Scientist: The target is a DUF2384 domain-containing protein from Colwellia, possibly just one domain of it. Its sequence is: MKNDTERLAAITKAAQAFFVNDNKAAKRWLNHPVRGLDNKRPIDMINTDENASIVLNLIGCLDHGMFV

The binder is a nanobody, numbered sequentially rather than by an antibody scheme, and it starts as: QVQLQESGGGLVQPGGSLRLSCAASGLTDSIIFVGWFRQAPGKEREFVAMINRYKGRTDYADSVKGRFTISRDNGKNTVYLQMDSLKPEDTAVYYCAAIGMRDVGFNLRESFSSWGQGTQVTVSS

Where does it sit?

Colleague: On helices and loops where the target's hydrophobic Phe18, Phe19, Trp29, Leu58 and Leu62 lie among charged residues. Every structure and binding effect we discuss is computed, not measured.

Scientist: In CDR3, the binder's Phe106 rests against target Ile54, Asn57, Leu58 and Cys61. With F106V, is binding tightened or loosened?

Colleague: Loosened, by the prediction. Valine keeps no lasting contact, probably because it is too short to reach that helix. The parent sequence, our best so far, stays unchanged.

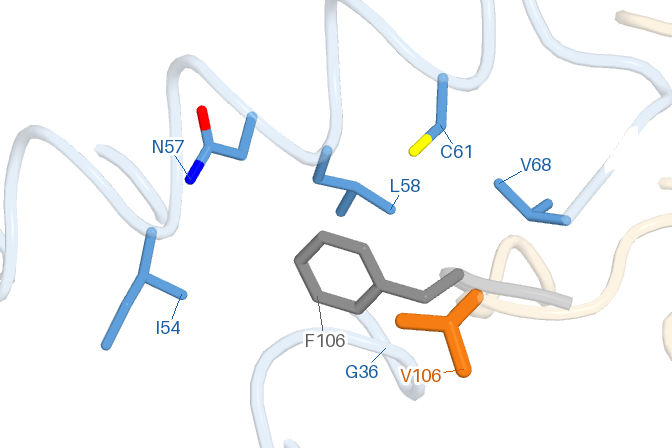
F106V, with the old side chain gray, the new one orange and target residues blue, including Ile54, Asn57, Leu58 and Cys61. Throughout, dashed lines are the polar contacts of just the one model drawn; some don't hold up in repeat predictions, and the text doesn't count them.

Scientist: Arg102 in CDR3 touches target His32 and shares a backbone hydrogen bond with Arg35. If the parent sequence acquires R102E, which way would binding move?

Colleague: Probably nowhere; the prediction stays flat, so arginine remains. Glutamate loses His32 but keeps the backbone bond, which may matter more than charge here.

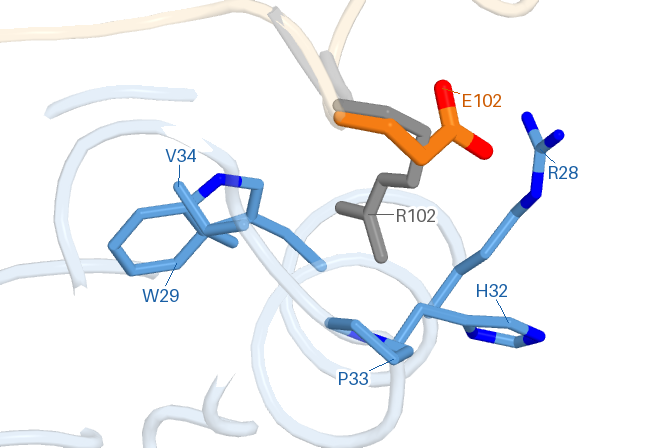
R102E beside target His32, Pro33 and Val34.

Scientist: Val104 in CDR3 meets target Trp29 and Leu62, and its backbone bonds to that of Gly36. Following V104F, how does the variant compare with the parent sequence?

Colleague: It is predicted to bind worse and is dropped. The old contacts persist, and both the new ring and binder Phe33 reach target Phe18. Contacts alone don't explain the loss, though the ring may crowd this spot.

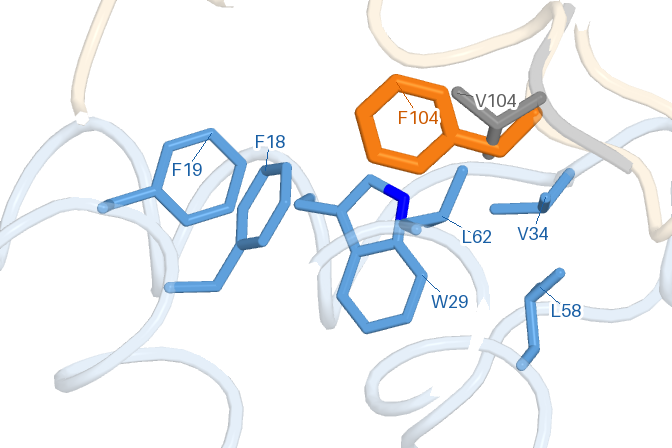
V104F among target Phe18, Trp29 and Leu62.

Scientist: Met101 in CDR3 lies against target Phe19, Ala25 and Trp29, with its backbone hydrogen-bonded to Trp29. Would M101I compromise the binder's hold?

Colleague: Yes, that is the expectation, so it isn't kept. Isoleucine preserves everything except the Ala25 contact. Its shorter, branched side chain may fit this surface less well.

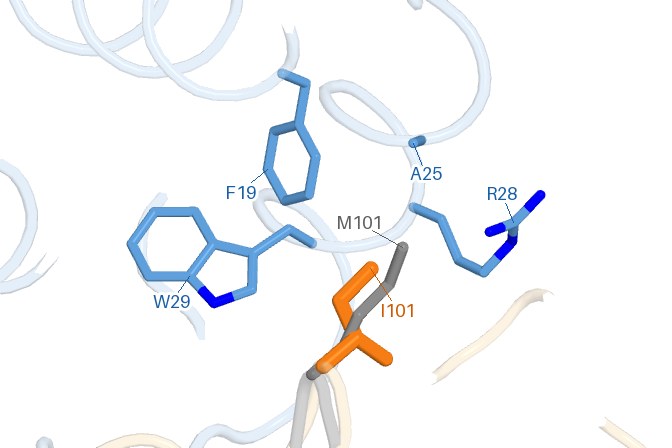
M101I near target Phe19, Ala25 and Trp29.

Scientist: Back at binder Arg102, with its contact to target His32 and backbone bond to Arg35, is R102S favourable or unfavourable?

Colleague: Neither; it is predicted to be neutral and is left out. The backbone bond survives without the His32 contact, again suggesting that the main chain does the work. Elsewhere, binder Asp29 bonds through its backbone to target Arg28, and binder Asn52 meets target Phe18.

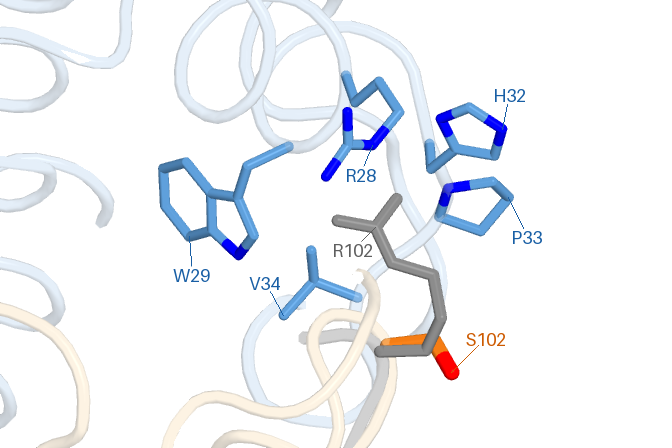
R102S beside target His32, Pro33 and Val34.

Scientist: M101E puts a charge where the binder's methionine touches target Phe19, Ala25 and Trp29. Does binding tighten or loosen?

Colleague: It tightens, as modelled, and M101E enters the parent sequence. Glutamate gives up that packing but keeps the backbone bond to Trp29, and it lies along target Arg28, forming a salt bridge. Pairing with that positive charge seems to outweigh the lost hydrophobic contact.

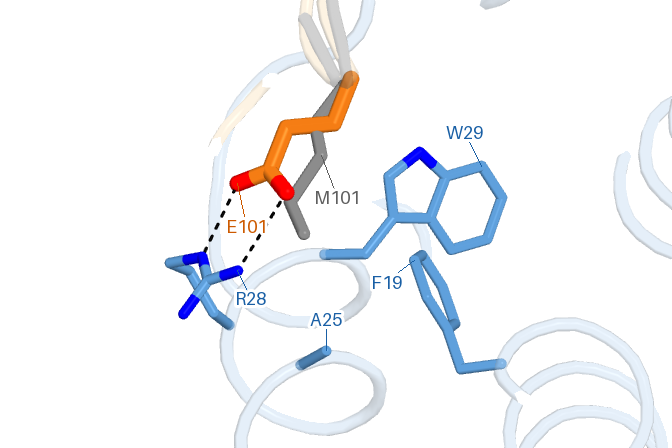
M101E near target Phe19, Ala25, Arg28 and Trp29.

Scientist: Ser113 in CDR3 has no stable contact with the target. Supposing we add S113D, where would binding go?

Colleague: It is expected to stay level, so serine stays. Aspartate forms a salt bridge with target Arg35, and binder Arg102 bonds to the backbone of target Pro33. Binder Asp103 already pairs with Arg35, so a second acid may add little.

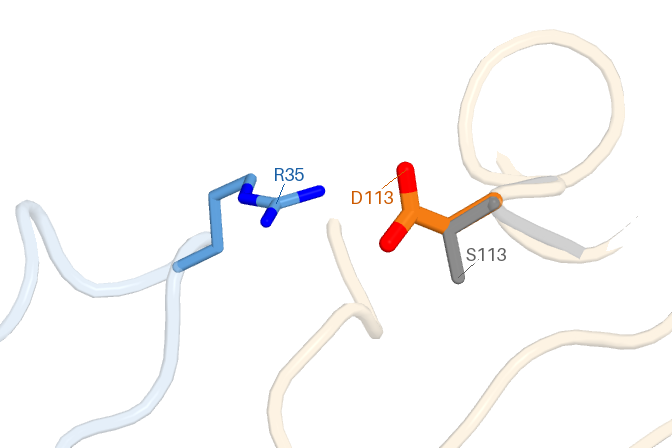
S113D with target Arg35.

Scientist: Binder Val104 now touches target Leu62 and keeps its backbone bond to Gly36. After V104A, how does binding compare?

Colleague: It is predicted to be better, and V104A is carried forward. Alanine retains both interactions, while binder Glu101 settles against target Trp29. Since phenylalanine does worse here, I infer that a small side chain lets the loop seat more comfortably.

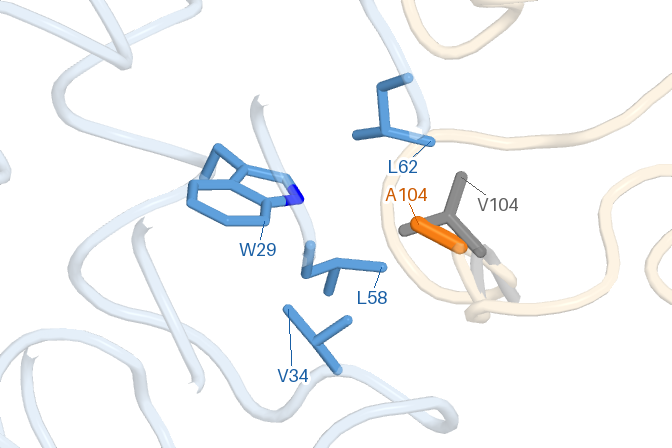
V104A among target Trp29, Val34, Leu58 and Leu62.

Scientist: Binder Glu101 now contacts target Arg28 and Trp29, with a salt bridge to the former. Would reverting it, E101M, weaken the hold?

Colleague: Yes, according to the prediction, so glutamate stays. Methionine touches target Phe19, Ala25, Arg28 and Trp29, and binder Tyr54 gains target Phe18. That broader packing apparently cannot replace the salt bridge.

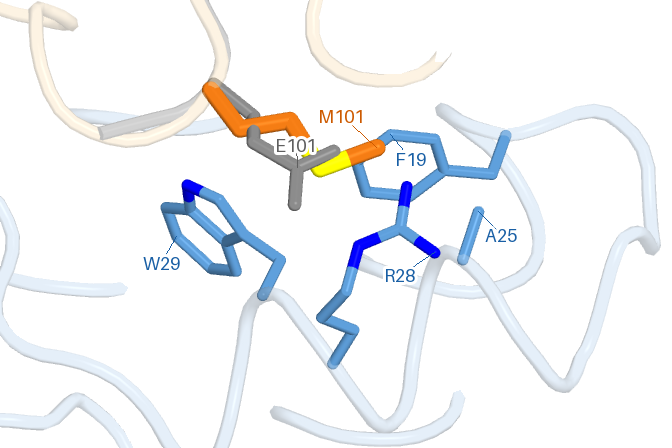
E101M near target Phe19, Ala25, Arg28 and Trp29.

Scientist: Asp59 in CDR2 grazes target Met66, while binder Arg102 still meets target His32 and Arg35. Are D59E and R102I together favourable or unfavourable?

Colleague: Unfavourable, as computed, and neither is kept. Glu59 only brushes target His64 and Gly65. Ile102 keeps the backbone bond but loses His32, and binder Glu101 loses its packing against target Arg28 and Trp29. CDR3 may be disturbed, but neither substitution can be blamed alone.

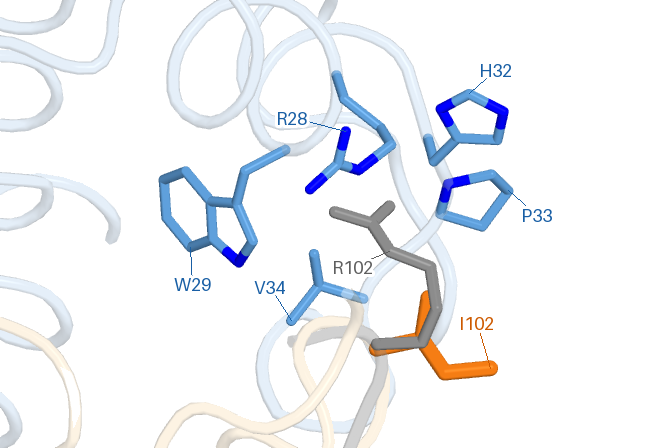
R102I beside target Arg28, Trp29 and His32.

Scientist: Lys55 in CDR2 touches target Val20 and forms a salt bridge with Asp63. With K55L, is binding tighter or looser?

Colleague: Looser in the model, so lysine remains. Leucine touches both residues but cannot pair with the acid, which probably accounts for the loss.

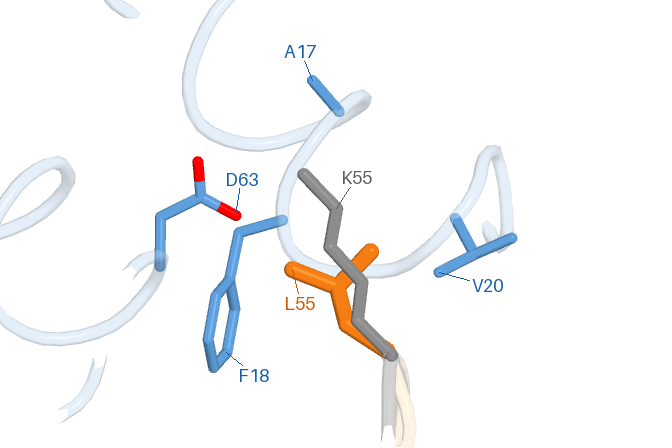
K55L near target Val20 and Asp63.

Scientist: Glu110 in CDR3 makes only glancing contact with target Arg35. If the parent sequence takes E110A, which way does binding shift?

Colleague: Neither way, by the prediction, and it isn't adopted. Alanine has no persistent contact, though binder Tyr54 picks up target Phe18. The glutamate presumably contributes little.

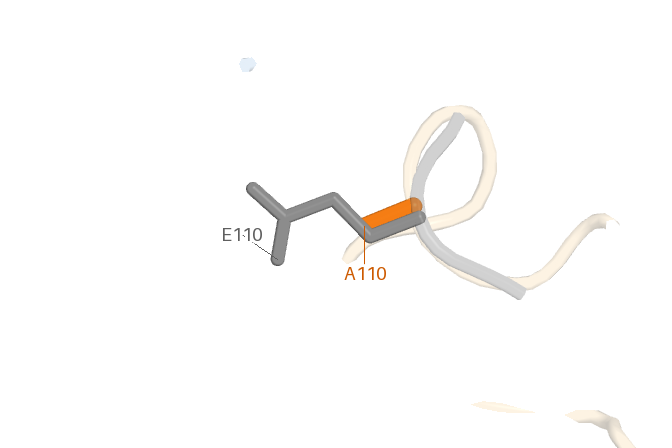
E110A, with no target residue close enough to be drawn.

Scientist: Also in CDR3, Arg109 skims target Met66, and Ser111 skims target Arg35. How does a variant with R109K and S111T compare?

Colleague: It is predicted to bind comparably, so the parent sequence stands. Neither new residue holds a contact, and binder Tyr54 again meets target Phe18. Both positions look peripheral.

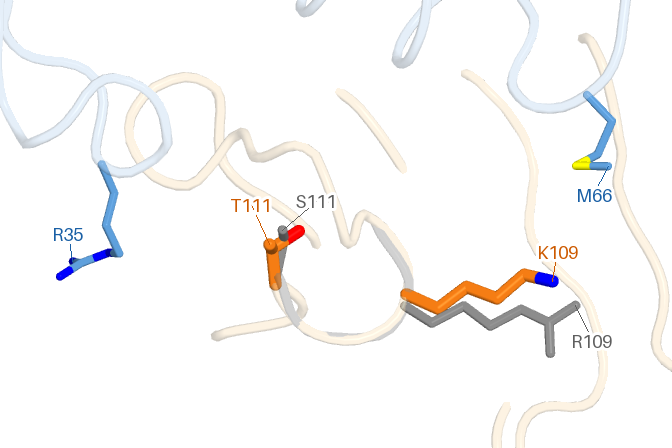
R109K and S111T with target Arg35 and Met66.

Scientist: Leu108 in CDR3 sits against target Leu62 and Gly65. Would L108W compromise the hold?

Colleague: Unlikely; the modelled hold is about the same, and leucine is retained. Tryptophan moves onto target Met66, which binder Met50 also reaches. One hydrophobic contact seems to be traded for another of similar worth.

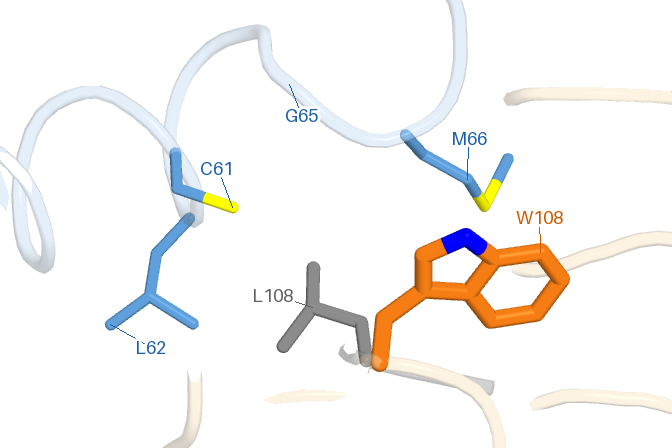
L108W near target Leu62, Gly65 and Met66.

Scientist: Neither Ser30 in CDR1 nor Gly100 in CDR3 engages the target consistently. Is S30L with G100L favourable or unfavourable?

Colleague: Favourable, the prediction says, and both join the parent sequence. Leu30 leans on target Arg28, while binder Glu101 shifts its packing from Arg28 to target Phe19 and keeps its salt bridge. Leu100 makes no lasting contact, though replacing a flexible glycine could steady the loop. Their contributions can't be separated.

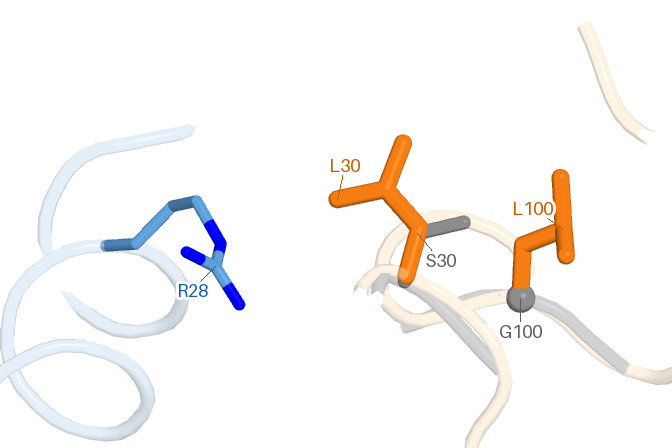
S30L and G100L with target Arg28.

Scientist: So binder Glu101 touches target Phe19 and Trp29 and pairs with Arg28. Does E101W tighten or loosen binding?

Colleague: It is predicted to loosen it greatly and is discarded. Tryptophan contacts target Arg28, Trp29 and His32 and keeps the backbone bond. The missing salt bridge is a likely cause, perhaps compounded by bulk.

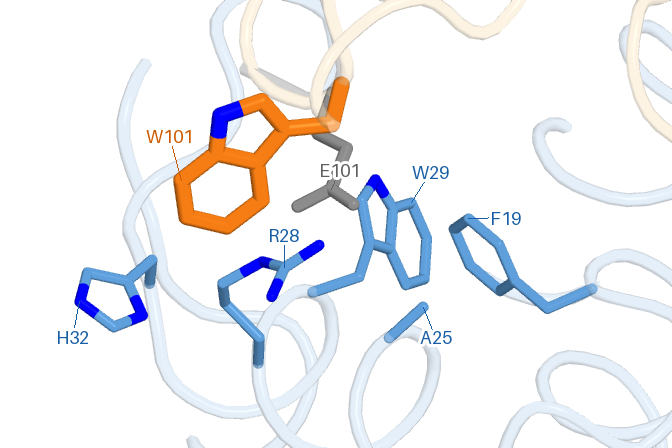
E101W near target Phe19, Arg28, Trp29 and His32.

Scientist: Arg57 in CDR2 touches target His64 and hydrogen-bonds to its backbone. Suppose R57Y comes with E101I, replacing the binder's partner for target Arg28. Where would binding move?

Colleague: Sharply downward, as computed, so neither is kept. Tyr57 touches His64 without the hydrogen bond. Ile101 retains only packing against target Trp29, losing Phe19, the salt bridge and the backbone bond. Binder Phe33 also loses target Phe18, although binder Asn52 and Lys55 gain contacts with target Leu62 and Asp63, respectively. The lost polar interactions probably matter, but each substitution's share is unknown.

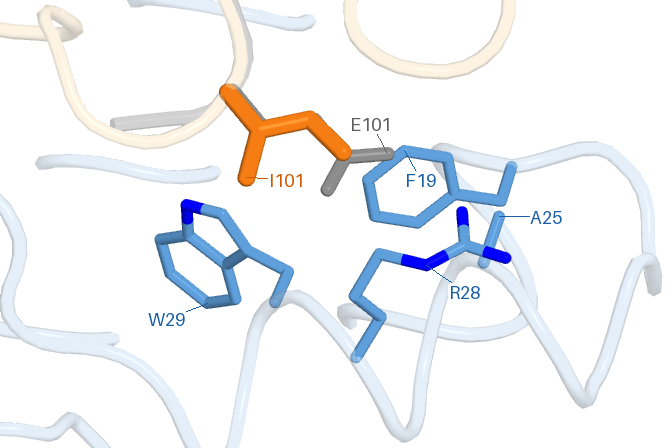
E101I near target Phe19, Arg28 and Trp29.

Scientist: Which design comes out best overall?

Colleague: The one carrying S30L, G100L, M101E and V104A. It is predicted to bind far better than the starting nanobody, with a confidently modelled interface. Its sequence is: QVQLQESGGGLVQPGGSLRLSCAASGLTDLIIFVGWFRQAPGKEREFVAMINRYKGRTDYADSVKGRFTISRDNGKNTVYLQMDSLKPEDTAVYYCAAILERDAGFNLRESFSSWGQGTQVTVSS

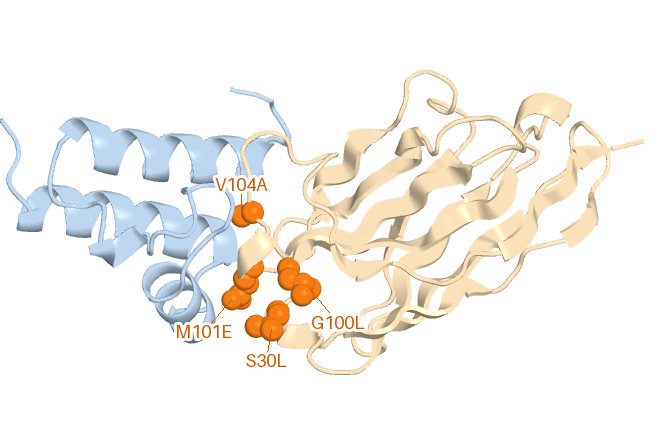
The whole final complex, with the target pale blue, the binder pale orange and side chains that differ from the start as orange spheres.

Scientist: What does this target want from a binder?

Colleague: The predictions favour a CDR3 that hydrogen-bonds through its backbone to target Trp29, Arg35 and Gly36. On that loop they prefer glutamate at 101 to pair with target Arg28, a small alanine at 104 beside target Leu62, and phenylalanine at 106 to reach the target helix around Leu58. In CDR2 they favour lysine at 55, opposite target Asp63. Leucines at binder positions 30 and 100 help when introduced together.

The modelled interface also uses binder Ile32, Phe33 and Tyr54 to cover target Phe18 and Phe19, binder Asp103 to pair with target Arg35, and binder Arg57 to hold target His64, though no variant isolates their value.

The predictions argue against replacing the salt bridges at binder positions 55 and 101 with hydrophobic packing, adding bulk at 104, or shrinking 106. Single substitutions at 102, 108, 110 and 113 make little computed difference, even when they create new contacts.